Engineer: The target is an aldolase from Hyphomicrobiales, possibly just one domain of it: MSTFDKREDTFEKTFVHEEELQFRAEARRNKLLGLWAAEKLGKSPEQARIYANDLVAAETAANASQIVLERVIKDFQAAGVDQSEHQVRRMMDELLATATAEIKAGK

The starting binder is a nanobody, numbered sequentially along its chain: QVQLQESGGGLVQAGGSLRLSCAVSGSGISVIGMGWYRQAPGKQREFVASISSSGTTTYRDSVKGRFTISRDNAKNTVYLQMNSLKPEDTAVYYCNALVQLLSGGLPLGLYWGQGTQVTVSS

Predicted starting complex, target first:
Amino acid sequence: MSTFDKREDTFEKTFVHEEELQFRAEARRNKLLGLWAAEKLGKSPEQARIYANDLVAAETAANASQIVLERVIKDFQAAGVDQSEHQVRRMMDELLATATAEIKAGK
Amino acid sequence: QVQLQESGGGLVQAGGSLRLSCAVSGSGISVIGMGWYRQAPGKQREFVASISSSGTTTYRDSVKGRFTISRDNAKNTVYLQMNSLKPEDTAVYYCNALVQLLSGGLPLGLYWGQGTQVTVSS
């Protein structure tokens, strides 16, 4: 009788853990993207940290990924950075994979 | 422990104004971002506005020009100035905050307040 209950509890704990990992991975992806974009924008190390934290803060809003994408594209266009929307989207995907691996590895 | 406390809700006539406040308390925390959501009965909770620690803001289109989000970093407090209120602004307003420990021991987390009722009568 308790085997099913233990399995159910394990599934619920695993599912909650996966959602927490996804949230943390997305936030870390935004930080990594912000540091990458700040470098392209020629920002100082302190300016880059502030820029990246602004992108992480987008997680307080709905559609954080879209907000972050649009912010980076706008800033690149204003600064004349030669990066297309497609290139920024690809970087976001690559950085999400990196962030996910780091979170799963306990980093 | 991270705790959020909203205040400033109430009953106001259409065209009126209200100012909401939300203070984030906790020892050794860094508040990365803060924001406001609202939920009317029978509807999904919807985004209203957010603000980063550097002051970068984002607004729901329907409130742009009427609502202003601001924050006081020294007090870890976010404000929502709501002007030209309409009956469709009636909802429970919730603040949220994206918080991390300064030492890095607490994982980054999104925290919510209990909500404050805003009622706009015609």
């Amino acid at each position: 009788m308790s085997t099913f209950d233990k399995r159910e509890d394990t599934f619920e704990k695993t599912f909650v853990h996966e959602e927490e990992l996804q949230f943390r991975a997305e936030a870390r992806r935004n930080k990594l993207l912000g540091l990458w974009a700040a470098e392209k924008l020629g920002k100082s190390p302190e300016q880059a940290r502030i820029y990246a934290n602004d992108l992480v803060a987008a997680e307080t809003a709905a559609n954080a990924s879209q907000i972050v994408l649009e912010r980076v594209i706008k800033d690149f266009q204003a600064a004349g950075v030669d990066q297309s929307e497609h290139q920024v989207r690809r970087m976001m995907d690559e950085l999400l994979a990196t962030a996910t691996a780091e979170i799963k590895a306990g980093k | 422990q991270v705790q959020l406390q909203e205040s400033g809700g109430g009953l106001v006539q259409a065209g009126g104004s209200l100012r909401l406040s939300c203070a984030v308390s906790g020892s050794g925390i860094s508040v990365i971002g803060m924001g406001w959501y609202r939920q009317a009965p029978g509807k999904q909770r919807e985004f209203v506005a957010s603000i980063s620690s550097s002051g970068t803001t984002t607004y729901r289109d329907s409130v742009k020009g009427r609502f202003t989000i601001s924050r006081d970093n020294a007090k870890n407090t976010v404000y929502l100035q709501m002007n030209s209120l309409k009956p469709e602004d009636t909802a429970v307003y919730y603040c949220n905050a994206l918080v991390q420990l300064l030492s890095g021991g607490l994982p980054l987390g999104l925290y919510w307040g209990q909500g404050t009722q805003v009622t706009v009568s015609s």

Analyst: Every structure and binding effect here is computed, not measured.

Engineer: Does mutating the binder with S52->H and L98->Q weaken binding?

Analyst: Yes, the predicted loss is large, and no reliable pose emerges. In the starting binder, S52 in CDR2 hydrogen-bonds to target D54, while L98 in CDR3 rests against target F23, A57, E59 and T60. Histidine may crowd the first site, and glutamine may be too polar for the second, but their effects can't be separated.

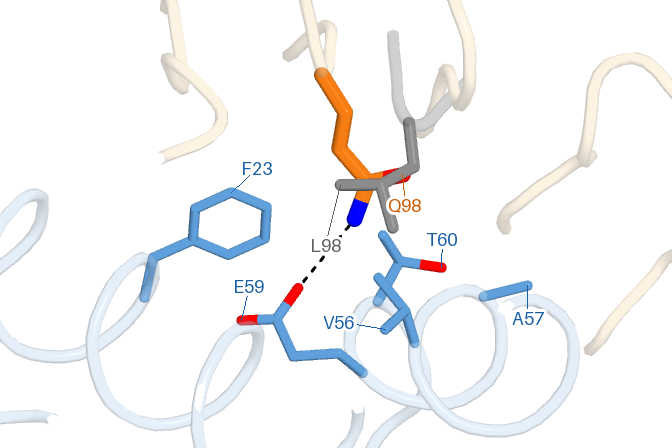
L98->Q near target F23, V56, A57, E59 and T60, with the old side chain gray, the new one orange and target residues blue. Dashes in these pictures mark polar contacts in a single prediction; some don't hold up in repeat predictions, and the text doesn't count them.

Engineer: Does the variant with G33->P and S52->Y weaken or strengthen the association?

Analyst: It greatly weakens the predicted association, again leaving the pose uncertain. Binder G33 in CDR1 just grazes target A57 and T60. Proline restricts a backbone that glycine leaves flexible, and tyrosine's hydroxyl reaches much farther out than serine's, probably overshooting target D54.

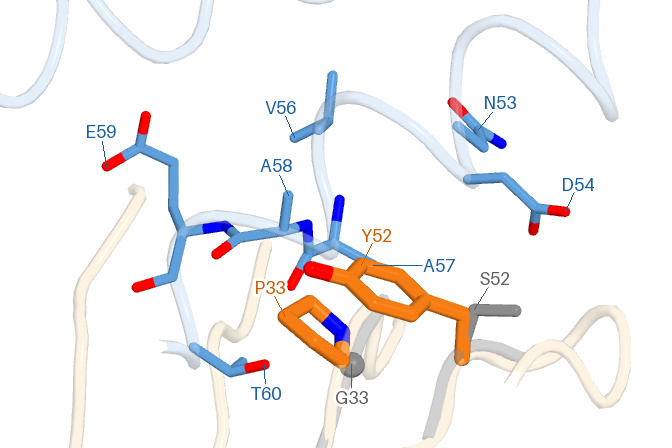
S52->Y and G33->P laid onto the earlier pose, beside target N53, D54, A57 and T60.

Engineer: In the model, do M34->V and S52->N tighten or loosen the complex?

Analyst: They loosen the modelled complex severely, with no dependable docking. Binder M34 in CDR1 only brushes target T60, but this position usually helps fill a nanobody's core, so valine could disturb the loop. Asparagine can donate a hydrogen bond, though perhaps not with the geometry target D54 needs.

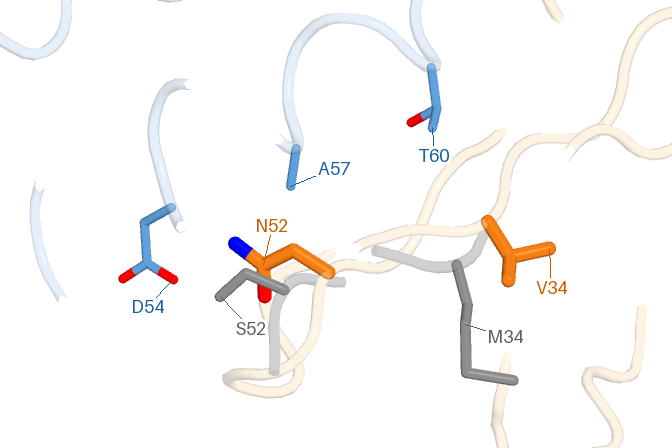
S52->N and M34->V near target D54, A57 and T60.

Engineer: Against the incumbent, still the starting binder, do I32->L, S52->H, S54->R and N96->L improve binding?

Analyst: No, predicted binding declines steeply and the pose is unresolved. Binder I32 in CDR1 lies on target V56 and A57. The other mutations replace hydrogen-bonding residues: binder S52 and S54 engage target D54, and binder N96 in CDR3 engages the backbone of target T60. Disrupting both polar anchors is a plausible cause.

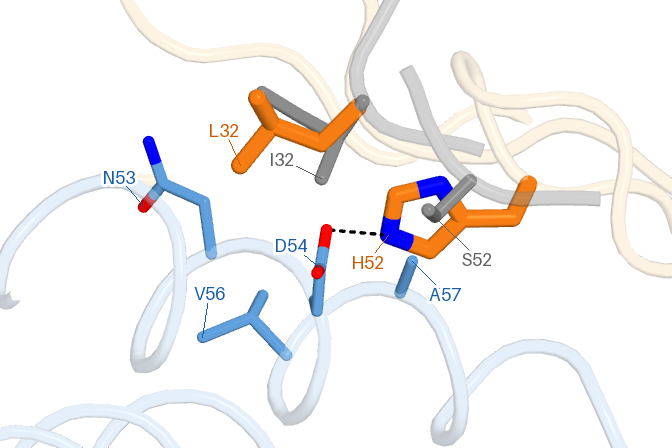
S52->H and I32->L beside target N53, D54, V56 and A57.

Engineer: Does L108->F weaken binding?

Analyst: No, it is predicted to strengthen it, and this variant becomes the incumbent. The leucine in CDR3 only skims target F23, R24, A27 and V56. Phenylalanine settles against F23, A27 and V56, and binder I32 picks up target N53. The broad ring probably covers this hydrophobic patch between helices more fully.

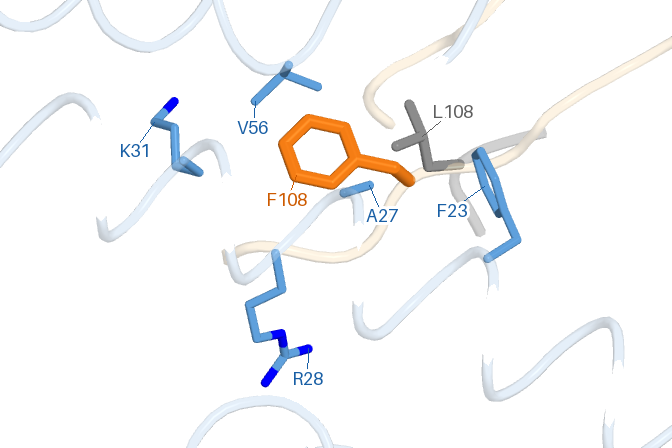
L108->F among target F23, A27, R28, K31 and V56.

Engineer: Does adding N96->H and L98->K weaken or strengthen the association?

Analyst: It weakens it sharply in the prediction, and the pose shifts. H96 makes no lasting contact, where asparagine lightly touches target T60 in the incumbent. K98 stays on target V56 and hydrogen-bonds to its backbone, but gives up leucine's packing on F23, E59 and T60. Binder F47 also leaves target A62. One new bond seems poor compensation.

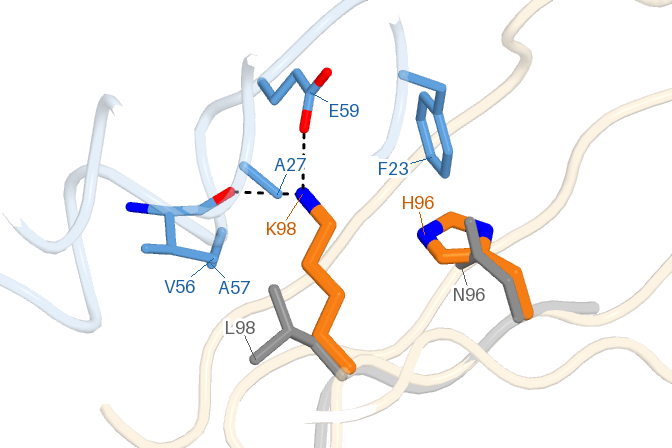
L98->K and N96->H near target F23, V56, A57 and E59, with the old binder laid onto the new pose.

Engineer: Does G33->S tighten or loosen the modelled complex?

Analyst: It loosens it greatly. Serine presses on target A57, and binder F108 gains target R28. However, binder T56 loses its hydrogen bond to target D54, binder F47 leaves target A62, and binder L98 leaves target E59. Even a small side chain here may push the partners out of register, which would fit the proline result too.

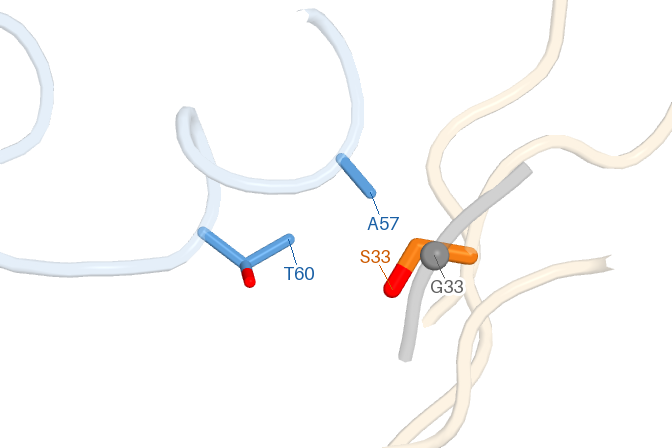
G33->S next to target A57 and T60.

Engineer: Compared with the incumbent, do I32->L and L98->V improve binding?

Analyst: Yes, predicted binding improves, and both are carried forward. Binder L32 keeps isoleucine's contacts with target N53, V56 and A57. V98 holds target F23, E59 and T60 but releases V56. Binder N96 regains its hydrogen bond to the target T60 backbone and nestles against that residue, although binder F47 loses target A62. The reshaped hydrophobic pair may allow closer seating, but neither mutation earns the credit alone.

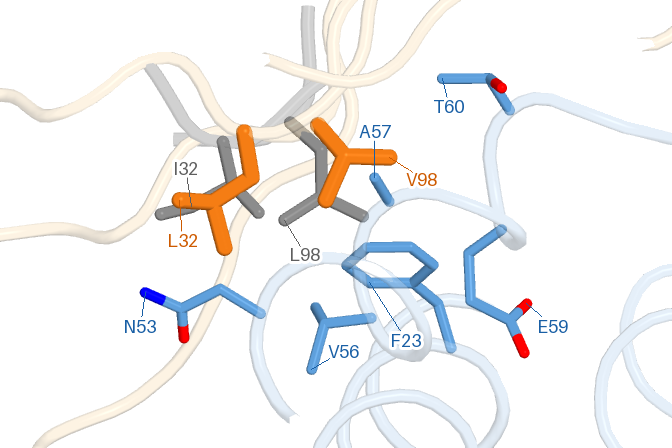
L98->V and I32->L against target F23, N53, V56, A57, E59 and T60.

Engineer: Do L32->N, S50->Y, L106->D and L110->M weaken binding?

Analyst: Yes, drastically in the prediction, which finds no convincing pose. Asparagine puts a polar group where leucine covers target V56 and A57. Tyrosine replaces a small CDR2 serine that hydrogen-bonds to target T60. In CDR3, L110 leans on target F23, while L106 hardly reaches the target. The first two mutations look the most disruptive, though that is inference.

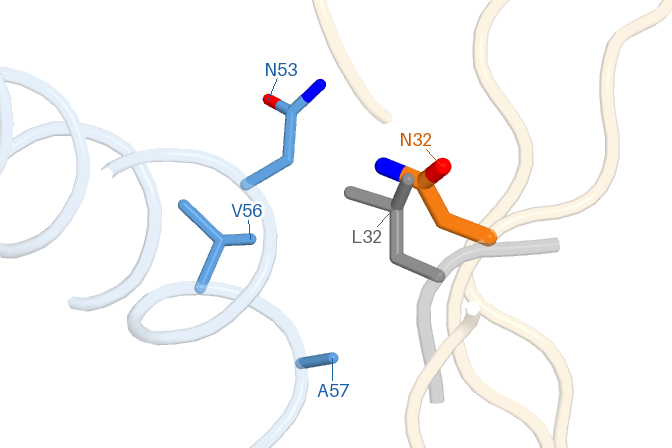
L32->N beside target N53, V56 and A57.

Engineer: Does the variant with S52->A, S54->Y, F108->G and G109->N weaken or strengthen the association?

Analyst: The computed association is much weaker. Binder positions 52 and 54 both lose their hydrogen bonds to target D54, with the tyrosine resting on target I50 instead. Glycine removes the ring that covers target F23, A27, K31 and V56, and N109 only brushes F23 and R24. Binder V98 also slips off F23. Both polar and hydrophobic anchoring appear to suffer.

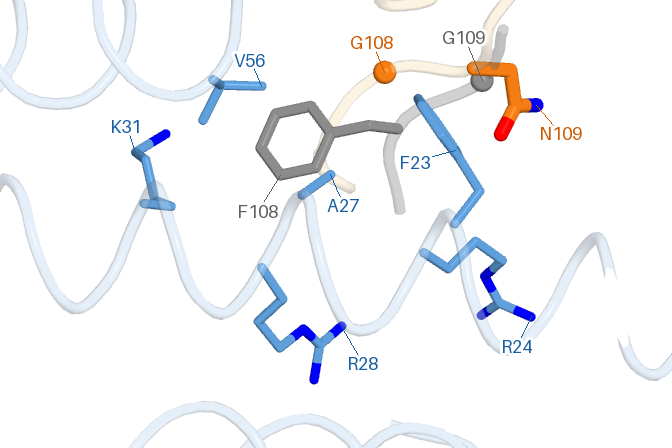
F108->G and G109->N near target F23, R24, A27, R28, K31 and V56.

Engineer: In the model, does Q100->E tighten or loosen the complex?

Analyst: Neither; the modelled binding is about the same, so the incumbent stays. Glutamine and glutamate at this CDR3 position both just graze target K31. Opposite charges could attract, but no salt bridge appears.

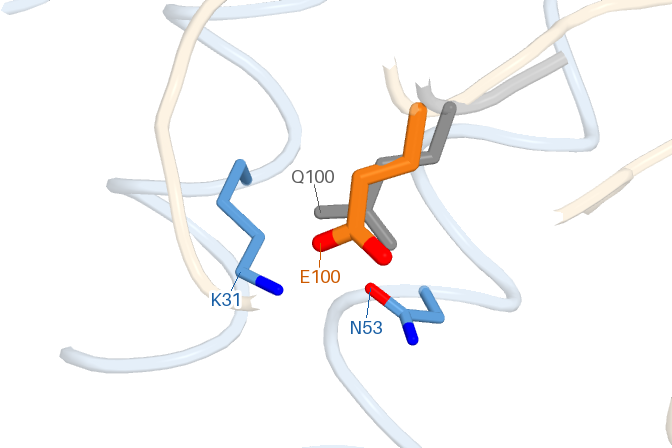
Q100->E near target K31 and N53.

Engineer: Compared with the incumbent, do S54->A, T58->H, Q100->E and S103->N improve binding?

Analyst: Yes, binding is predicted to improve, and all four enter the incumbent. H58 in CDR2 lies against target I67, which threonine scarcely reaches. Binder A54 gives up a hydrogen bond to target D54, though binder S52 and T56 keep theirs. E100 skims target K31 and N53, and position 103 has no stable contact either way. The added packing on I67 is a plausible source of the gain, but no variant isolates it.

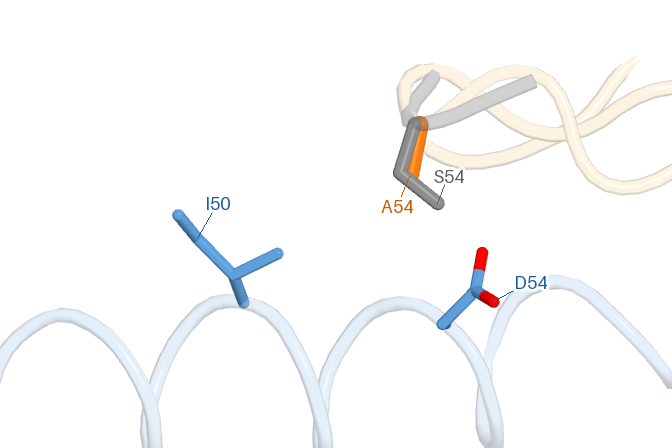
S54->A near target I50 and D54.

Engineer: Does N96->Y weaken binding?

Analyst: Yes, the predicted drop is large. Tyrosine still touches and hydrogen-bonds to target T60, but asparagine's bond to the backbone is gone. Binder framework residue Y37 loses its packing on T60 and its bond to the target A62 backbone, and binder L32 leaves target A57. Binder F47 regains A62, but the bulky ring seems to unseat its other neighbours.

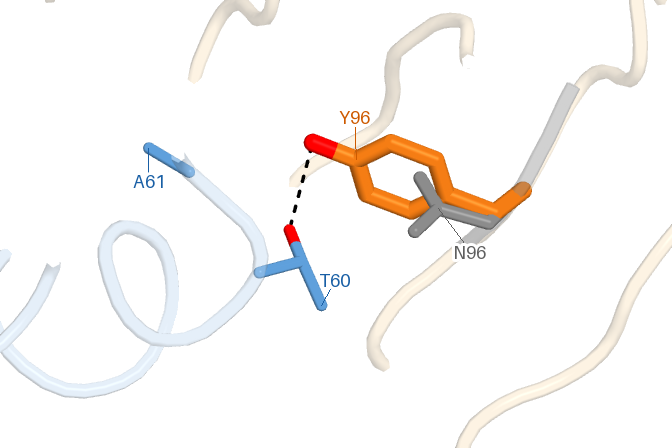
N96->Y beside target T60 and A61, with the old binder laid onto the new pose.

Engineer: Does L106->D on its own weaken or strengthen the association?

Analyst: It does neither appreciably in the prediction, and it isn't kept. Leucine has no lasting contact, whereas aspartate lies against target R24 and forms salt bridges with R24 and R28. Exposed charge pairs often gain little over contact with water, which may explain the tie.

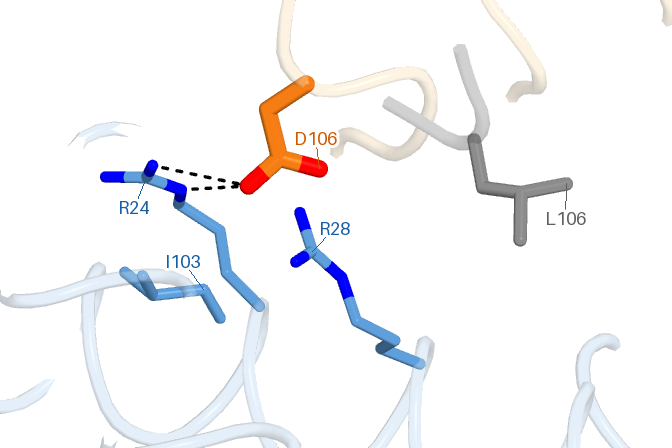
L106->D with target R24, R28 and I103, the old binder laid onto the new pose.

Engineer: Do T56->N, H58->I, V98->Q and L106->Y tighten or loosen the modelled complex?

Analyst: They loosen it a great deal. Binder N56 preserves the bond to target D54, and Y106 finds target R28, K31 and L32. But I58 trades target I67 for A61, and Q98 keeps only target V56, dropping F23, E59 and T60. Binder Y37 loses its packing on T60, and binder F108 leaves F23. Once more, a long polar residue at 98 accompanies a large loss, though never as the sole mutation.

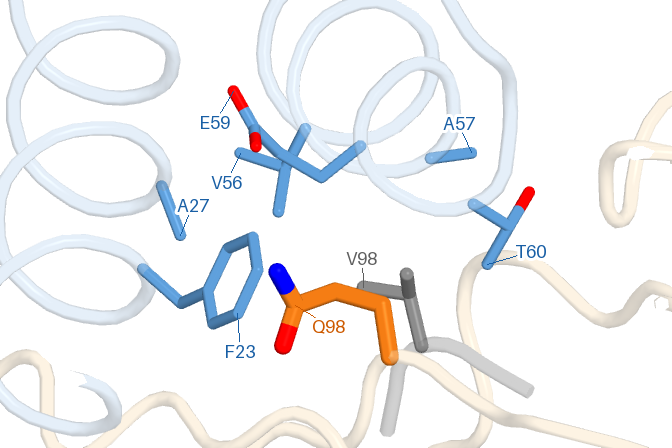
V98->Q near target F23, A27, V56, A57, E59 and T60.

Engineer: Compared with the incumbent, does F108->Y improve binding?

Analyst: No, predicted binding is on a par, so phenylalanine stays. Tyrosine still covers target F23, A27 and V56, though no longer K31. The shared aromatic ring appears to do the work, with no evident benefit from the hydroxyl.

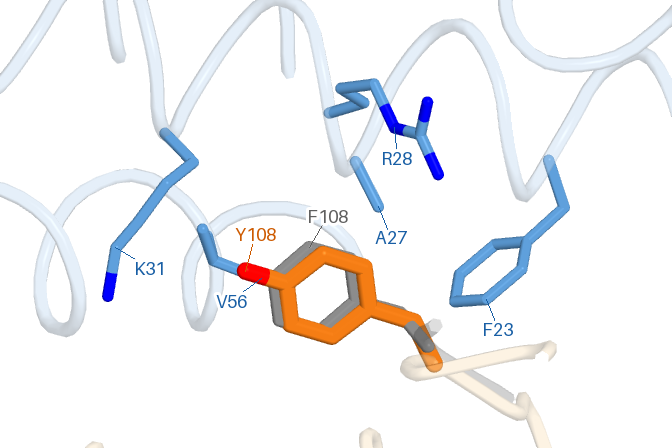
F108->Y among target F23, A27, R28, K31 and V56.

Engineer: Do L32->R and G35->R weaken binding?

Analyst: Yes, predicted binding falls steeply, with no trustworthy pose. One arginine replaces the leucine lying on target N53, V56 and A57. The other replaces a CDR1 glycine that grazes target T60. Both sites probably lack room for a long, charged side chain.

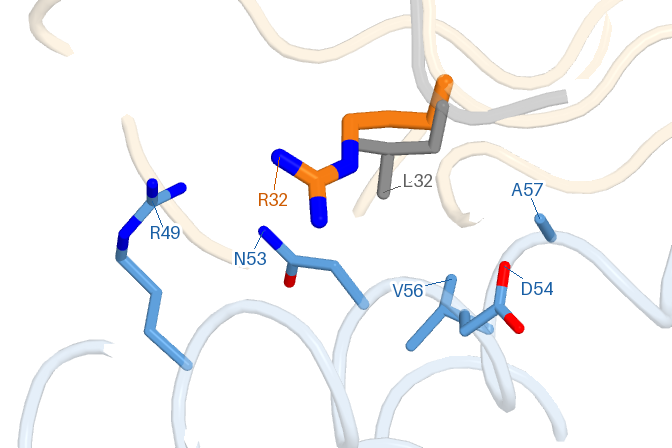
L32->R laid onto the earlier pose, near target R49, N53, D54, V56 and A57.

Engineer: Which design is best overall?

Analyst: The incumbent, carrying I32->L, S54->A, T58->H, L98->V, Q100->E, S103->N and L108->F. It is predicted to bind far better than the start, with a confidently modelled interface: QVQLQESGGGLVQAGGSLRLSCAVSGSGISVLGMGWYRQAPGKQREFVASISSAGTTHYRDSVKGRFTISRDNAKNTVYLQMNSLKPEDTAVYYCNAVVELLNGGLPFGLYWGQGTQVTVSS

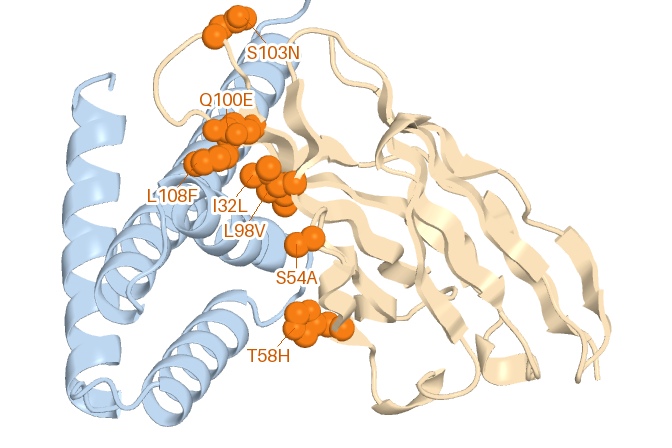
The whole final complex, target pale blue and binder pale orange, with side chains that differ from the start as orange spheres.

Engineer: What does this target want from a binder?

Analyst: The predictions favor hydrophobic cover for the patch around target F23, A27, V56 and A57: an aromatic ring at binder 108, compact valine at 98, and leucines at 32 and 110. At the edge, binder H58 covers target I67.

They also favor a close polar fit. Binder S52 and T56 hydrogen-bond to target D54, while the bond from binder 54 appears dispensable. Binder S50 bonds to target T60, and N96 to its backbone. In the framework, binder Y37 bonds to the backbone of target T60 and A62, and F47 rests on target A61.

The predictions argue against replacing binder G33 or putting a bulky ring at 96. Less directly, since these mutations come in combinations, they argue against replacing S52, enlarging G35 or S50, and placing polar or charged residues at 32 and 98. Peripheral negative charge at binder 100 or 106 brings no predicted gain by itself.